User: The target is the response regulator ArlR: MNILVVEDEHSLARMIEVELLLQNMNVEVCYDGKSALASAIEKKFDLVILDWILPDIEGIEVCRILRSKGLQTPIIMITARQEVSFEVRGLTEGADDFIVKPFDIEQLVARIHAVMRRASAQKGALPKTVINSLVIDPATKAVYDNGQRVHITKKEFEILMLLLANRGKVVTKEEIYLSVWGKDVHIEEGAIAVHIKAIRDKLKGLKIENVRGFGYMIENSEQEIPQENS

The starting minibinder is: MSPEILARIADAKRQLLEMRAWVIARNSPDSEEQLEDIDTYLYYLNRHGEGPDYNEEQMEEAIQAAFGLIARLKRLQQ

Predicted structure:
């Protein structure tokens, strides 16, 4: 996942960059609006994190210009202002979400995942995923192991798709709970572990890690960021 | 595994089997998913003590979740 971070405060930009790198994301940092526009137009990013206050032009103006050029890249705005009028303006100009300073880095990561889920659902047909001997087909909601269909329940498939959509990243128990069971259903946390065990036993070529106290992750085939320039 | 935990597993399995029969007889649009859930919990409760990942804490959480499912299904009977 390729993220553009646009933030003029170097300490905050570095904190965001470090956290996103730990989440196995590729990060480019821009410190002003002009460089952000140039980079976002020239390169392909999956998401833009954009501070409202920048030294040359306002972040809301960056957002407006990108949308006027037809770029539909998801944008999360960062603002120090809590007033509803600023949130309405940002959403009206095409931002996909907002986060108010000061913010918890975990909140930012959760908003990135939520925005990316919405964007993926809007792209139409999802590609098949191949992991070792497994083929996972989102269009038919089927899983094959060495070409043989594996019986998988609705909840198991939904959990599997959520973990695959976030491959290489920890998906929190709360994210799994909300995505699979929904906001209005109270479910005991043990329910997730029950379904995860079933997935593990059915799909032995798939490694689902339990990150104790946080959630679950399917590992990326690339476990580290390339370090060729170190 | 403690005798207390084994008794609670047996009780949860018994009630899940009762709910299973009721869900089959009810035959609602939700019955297929409800049966999948029940059978997933029964699978877990039957096998958790065999896995390399056995953990008494995880078994306790799964038992609580099984009773949570049972309670939700019983509310549908009302």
């Amino acid at each position: 996942m390729n993220i553009l971070v646009v933030e003029d405060e170097h300490s905050l930009a570095r904190m965001i960059e470090v956290e996103l790198l730990l989440q196995n994301m590729n990060v480019e940092v821009c410190y002003d609006g002009k460089s952000a526009l140039a980079s976002a137009i020239e390169k392909k990013f999956d998401l833009v994190i954009l501070d409202w206050i920048l030294p040359d032009i306002e972040g809301i103006e960056v957002c407006r210009i990108l949308r006027s050029k037809g770029l539909q890249t998801p944008i999360i705005m960062i603002t120090a202002r809590q007033e509803v009028s600023f949130e309405v303006r940002g959403l009206t100009e095409g931002a996909d979400d907002f986060i108010v300073k000061p913010f918890d880095i975990e909140q930012l990561v959760a908003r990135i995942h939520a925005v990316m889920r919405r964007a993926s659902a809007q792209k139409g047909a999802l590609p098949k995923t191949v992991i070792n001997s497994l083929v996972i087909d989102p269009a038919t909601k089927a899983v094959y192991d060495n070409g043989q269909r594996v019986h998988i329940t609705k909840k198991e498939f939904e959990i599997l798709m959520l973990l695959l959509a976030n491959r290489g990243k920890v998906v929190t128990k709360e994210e799994i709970y909300l995505s699979v069971w929904g906001k209005d259903v109270h479910i005991e946390e043990g329910a997730i572990a029950v379904h995860i065990k079933a997935i593990r036993d059915k799909l032995k070529g798939l490694k689902i890690e339990n990150v104790r106290g946080f959630g679950y992750m399917i590992e990326n085939s690339e476990q580290e960021i390339p370090q060729e320039n170190s | 595994m403690s005798p207390e935990i084994l008794a609670r597993i047996a009780d949860a399995k018994r009630q899940l089997l009762e709910m299973r029969a009721w869900v089959i007889a009810r035959n609602s649009p939700d019955s297929e998913e409800q049966l999948e859930d029940i059978d997933t919990y029964l699978y877990y409760l039957n096998r958790h003590g065999e896995g390399p990942d056995y953990n008494e804490e995880q078994m306790e959480e799964a038992i609580q979740a099984a009773f949570g499912l049972i309670a939700r299904l019983k509310r549908l009977q009302q």

Advisor: All structures and binding outcomes here are predictions from modeled complexes, not measurements.

User: What does E61D do to the binder?

Advisor: Glu61, in helix 3, only grazes the target's Gly190. Predicted affinity increases, and this mutant becomes the parent. Asp61 also just brushes Gly190, while binder Glu33 gains packing against target Lys154. The contacts don't clearly explain the gain.

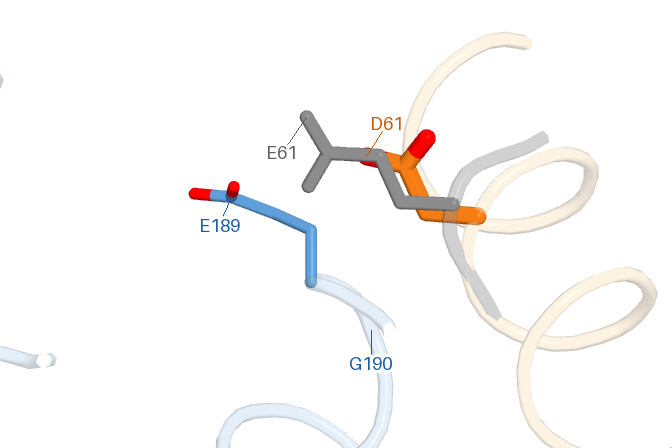
E61D beside target Glu189 and Gly190, with the old side chain gray, the new one orange and target residues blue. Each close-up shows one of several predicted models, with close polar atoms joined by dashes; the text counts only contacts that most of the models share.

User: And R72Q on top of that?

Advisor: Arg72, in helix 3, forms a salt bridge with target Glu188 and a hydrogen bond to the His186 backbone. Predicted binding is improved, so the parent now carries both changes. Gln72 loses both bonds and merely skims target Val185, leaving the benefit unexplained.

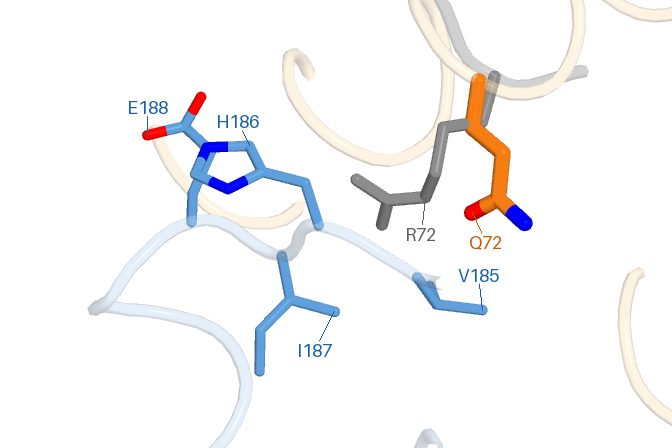
R72Q near target Val185, His186, Ile187 and Glu188.

User: What about Y44F, in helix 2?

Advisor: Tyr44 lies against target Val194, Lys197 and Ala198 and hydrogen-bonds to Asp201. Predicted affinity decreases sharply. Phe44 keeps only the Val194 and Lys197 contacts, suggesting that the hydroxyl anchors the ring through Asp201.

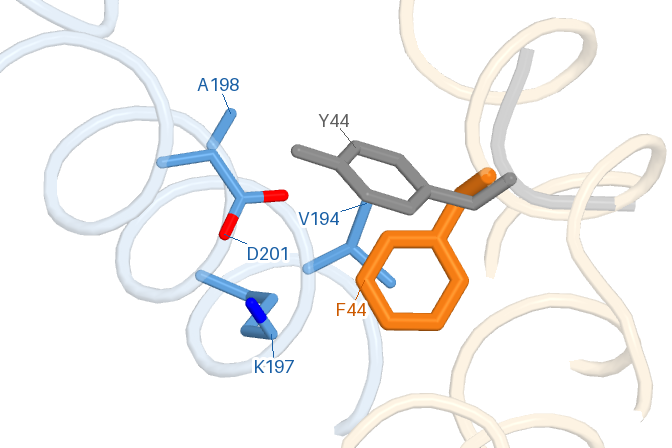
Y44F with target Val194, Lys197, Ala198 and Asp201.

User: How does E36Q fare?

Advisor: Glu36, in helix 2, rests on target Thr153 and hydrogen-bonds to the Lys154 backbone. Predicted binding is essentially unchanged, and the parent keeps Glu36. Gln36 makes both contacts, so the charge seems dispensable.

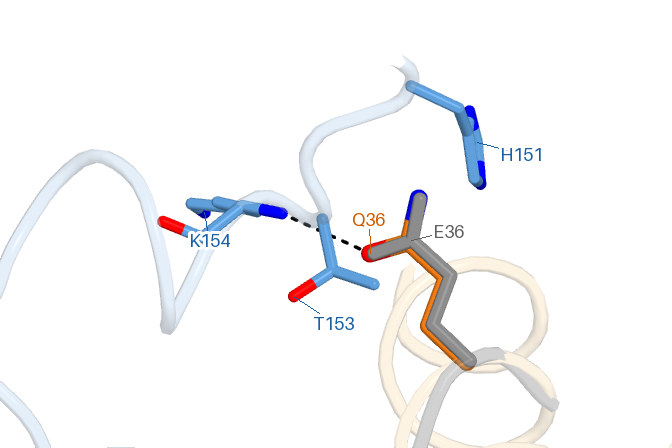
E36Q beside target His151, Thr153 and Lys154.

User: What if D61E restores the original glutamate?

Advisor: In the current parent, Asp61 nestles against target Gly190 and Ala193. The reversal is predicted to be very damaging. Glu61 only brushes these and Glu189, and binder Gln58 leaves target Lys197. The longer side chain probably fits poorly this close to the target's backbone.

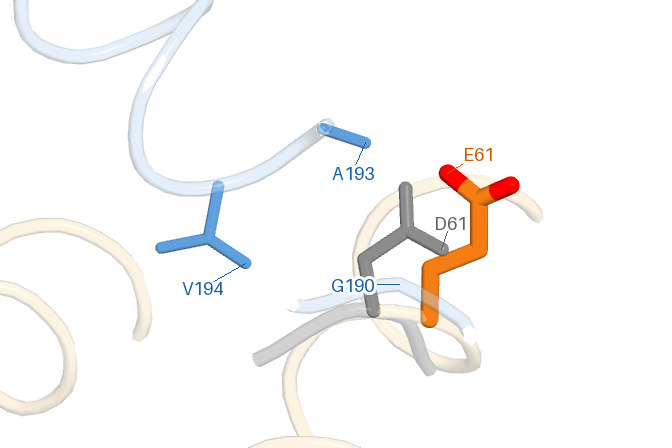
D61E with target Gly190, Ala193 and Val194.

User: And E36L?

Advisor: Glu36 touches target Thr153 and bonds to the Lys154 backbone. Predicted binding is greatly reduced. Leu36 still meets Thr153 but cannot hydrogen-bond, and binder Glu33 loses its salt bridge to Lys154. Since glutamine is tolerated, a polar tip is likely what matters.

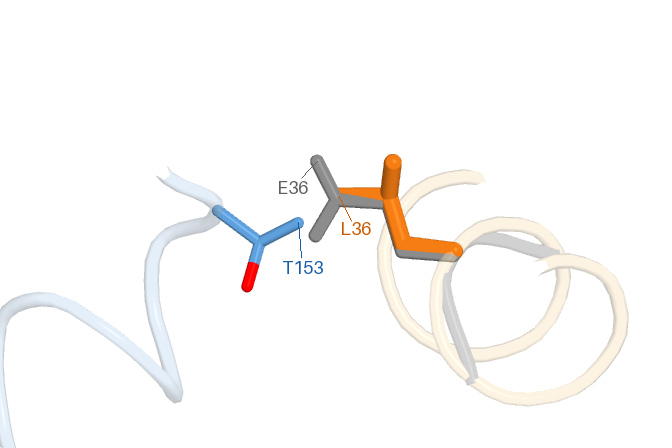
E36L near target Thr153, with the old binder laid onto the new pose.

User: What happens with Q58D?

Advisor: Gln58, in helix 3, leans on target Lys197. There is a large decrease in predicted affinity. Asp58 finds no stable contact, and the binder shifts. Despite its complementary charge, aspartate may be too short to lie along the lysine.

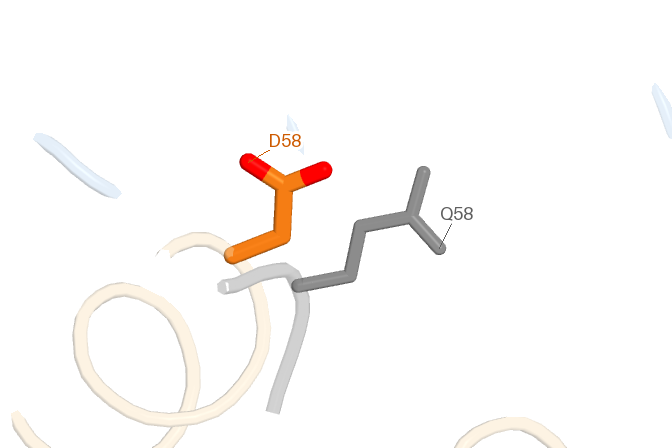
Q58D, with the old binder laid onto the new pose.

User: How about D37E?

Advisor: Asp37, in helix 2, packs against target Lys155 and forms a salt bridge with it. This change is predicted to be highly damaging. Glu37 still touches Lys155 and reaches target His195 and Trp181, but the salt bridge goes, as does binder Tyr41's hydrogen bond to His195. The extra length apparently misplaces the charge.

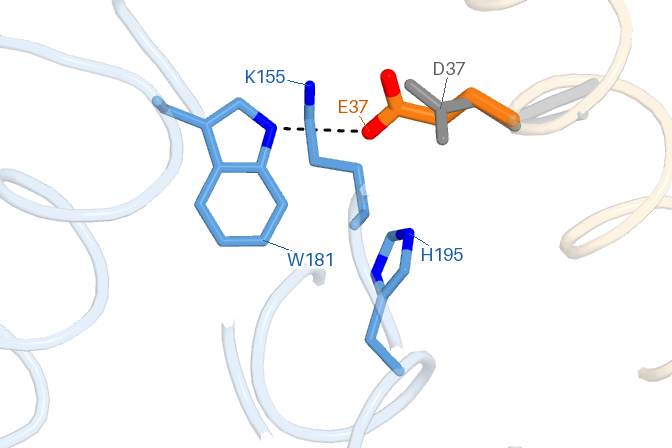
D37E among target Lys155, Trp181 and His195.

User: And D37N?

Advisor: Asp37 pairs its charge with target Lys155. Predicted affinity decreases steeply. Asn37 preserves the packing without the salt bridge, and binder Tyr41 and Tyr44 lose their hydrogen bonds to the target. Matching the size alone seems insufficient.

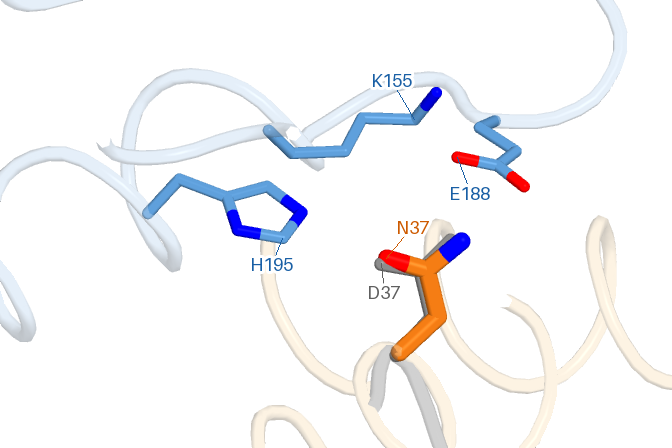
D37N with target Lys155, Glu188 and His195.

User: What does the same swap do in D61N?

Advisor: Asp61 sits against target Gly190 and Ala193. Predicted binding is strongly reduced. Asn61 hardly reaches Gly190, and binder Tyr41 loses hold of target His195. The carboxylate may matter as well as the length, though no salt bridge explains why.

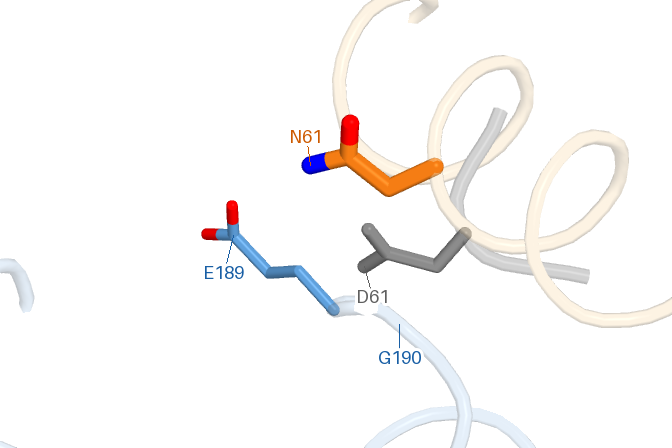
D61N near target Glu189 and Gly190, with the old binder laid onto the new pose.

User: What about D37M?

Advisor: This replaces the aspartate paired with target Lys155. It is predicted to be severely damaging. The mutant has no reliable modeled placement, so its contacts are unknown, but methionine cannot supply the salt bridge that the other changes here also lose.

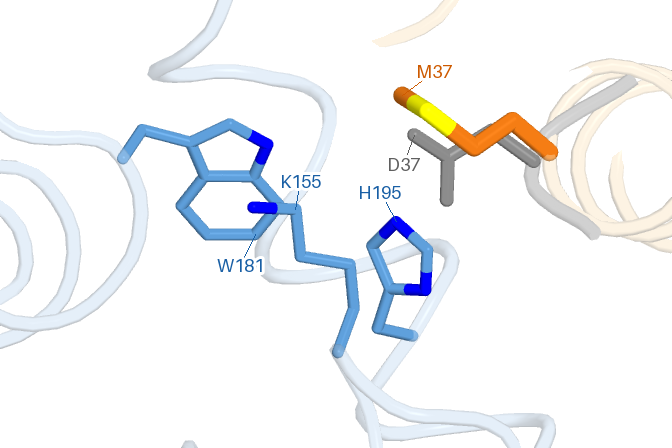
D37M with target Lys155, Trp181 and His195.

User: And D53E?

Advisor: Asp53, in a binder loop, makes only glancing contact with target Lys197. The change is predicted to be tolerated, with no clear gain, and is not kept. Glu53 is equally peripheral, which probably leaves room for either acid.

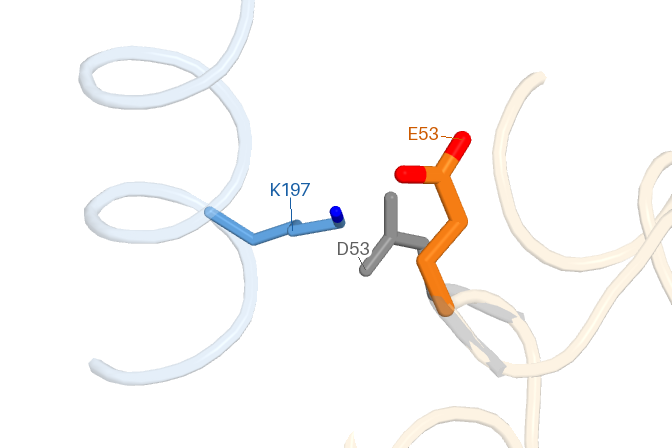
D53E beside target Lys197.

User: How does Y44E turn out?

Advisor: Tyr44 covers target Val194, Lys197 and Ala198 and bonds to Asp201. Predicted affinity decreases. Glu44 keeps Val194 and forms a salt bridge with Lys197, but brings its negative charge close to Asp201. That bridge, and another from binder Arg47 to Asp201, may explain why losing the tyrosine costs less here than in Y44F.

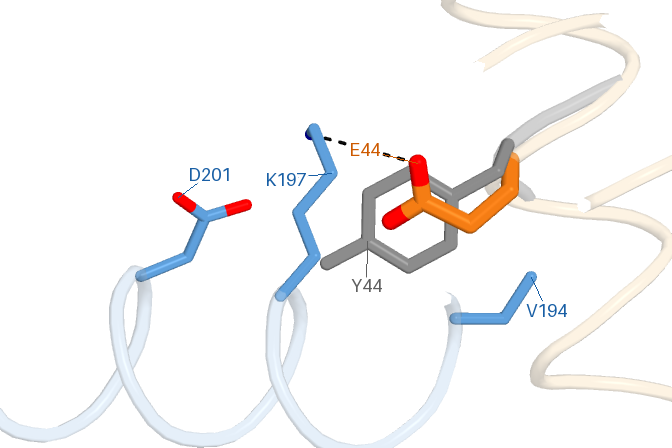
Y44E with target Val194, Lys197 and Asp201, the old binder laid onto the new pose.

User: What about D61F?

Advisor: Asp61 contacts two small target residues, Gly190 and Ala193. Predicted binding is much reduced. Phe61 only skims Gly190, and binder Gln58 loses target Lys197. The ring is presumably too bulky to settle where aspartate does.

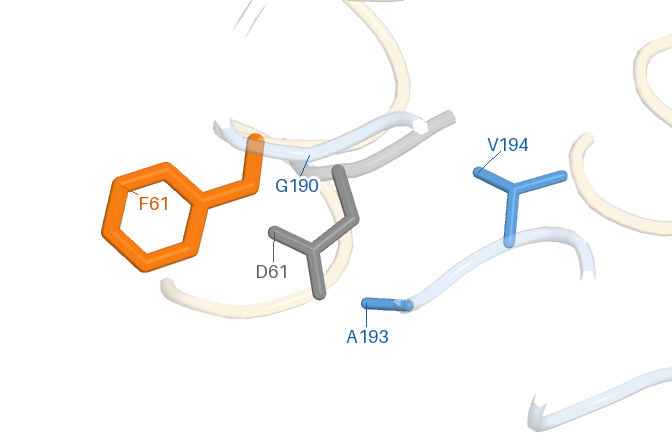
D61F beside target Gly190, Ala193 and Val194.

User: And Y41E?

Advisor: Tyr41, in helix 2, presses on target Val194 and His195 and hydrogen-bonds to the histidine. Predicted affinity decreases greatly, and no dependable bound arrangement emerges. Glutamate likely cannot replace the ring's broad packing over the nonpolar valine.

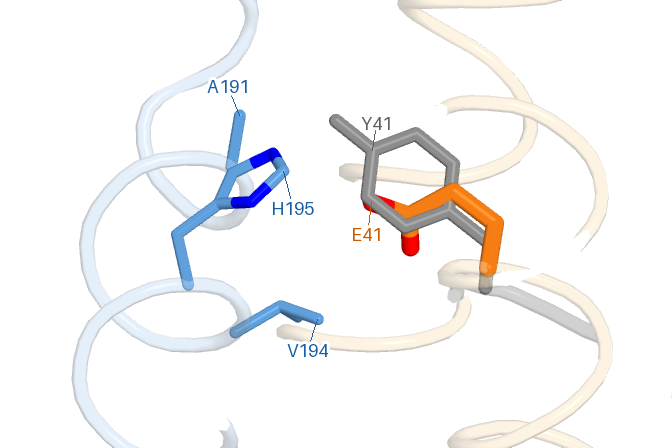
Y41E with target Ala191, Val194 and His195, the mutant laid onto the parent's pose.

User: What does A65E do?

Advisor: Ala65, in helix 3, meets target Ala191. The change is predicted to be very damaging, and the binder's position becomes uncertain. A close fit between two alanines probably leaves no space for a long, charged side chain.

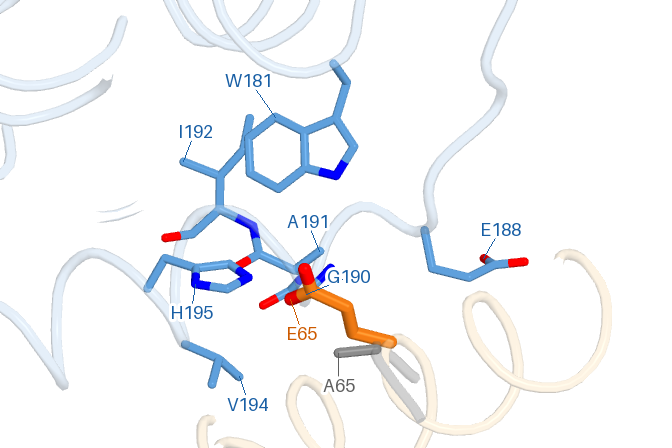
A65E near target residues including Gly190, Ala191 and Ile192, the mutant laid onto the parent's pose.

User: And Q58F?

Advisor: Gln58 lies against target Lys197. This change is predicted to be advantageous and is kept. Phe58 contacts both Lys197 and Val194, while binder Asp53 and Glu57 gain salt bridges to target Lys197 and Arg212, respectively. The ring plausibly covers the valine and the lysine's hydrocarbon stem better than glutamine or the shorter aspartate.

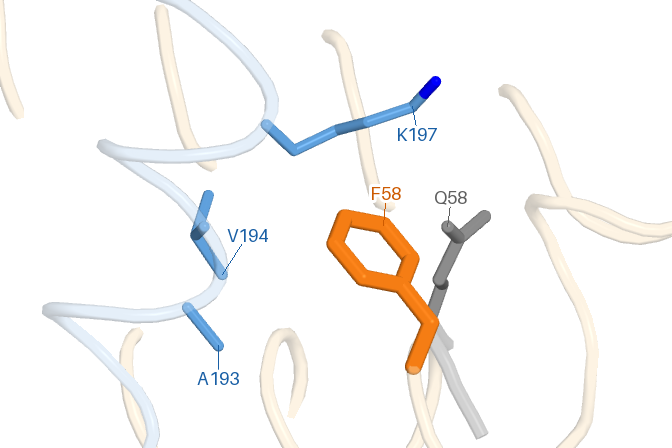
Q58F with target Ala193, Val194 and Lys197.

User: Which design is best overall, and what does this target want?

Advisor: The best carries E61D, R72Q and Q58F, with a confidently modeled interface and predicted binding greatly improved over the start. Its sequence is: MSPEILARIADAKRQLLEMRAWVIARNSPDSEEQLEDIDTYLYYLNRHGEGPDYNEEFMEDAIQAAFGLIAQLKRLQQ

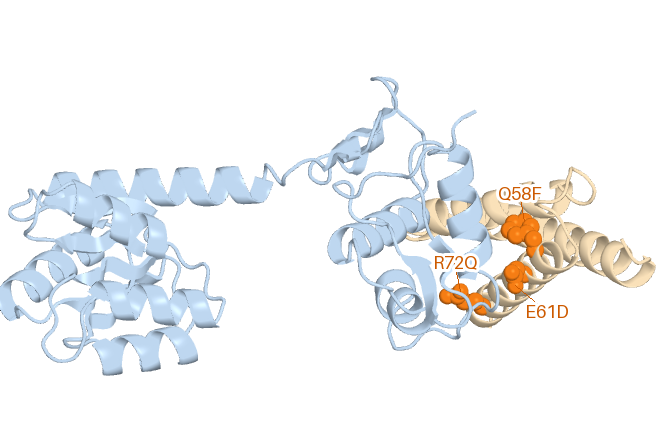
The final complex, with the target pale blue, the binder pale orange and side chains that differ from the start as orange spheres.

The predictions favor aromatic binder residues around target Val194: Tyr41 bonding to His195, Tyr44 bonding to Asp201, and Phe58 lying against Lys197. Beside them, they favor the binder acids Glu33 and Asp37 facing the target's Lys154 and Lys155, with aspartate preferred over every alternative tried at 37. Binder position 36 does best with a hydrogen-bonding side chain, either glutamate or glutamine.

Against target Gly190, Ala191 and Ala193, the models prefer the short side chains of binder Asp61 and Ala65. They also prefer glutamine to arginine at 72, and accept either acid at 53 in the Gln58 parent. They disfavor lengthening or neutralizing Asp37 or Asp61, removing the Tyr44 hydroxyl, putting leucine at 36, and placing acids at 41, 44, 58 or 65.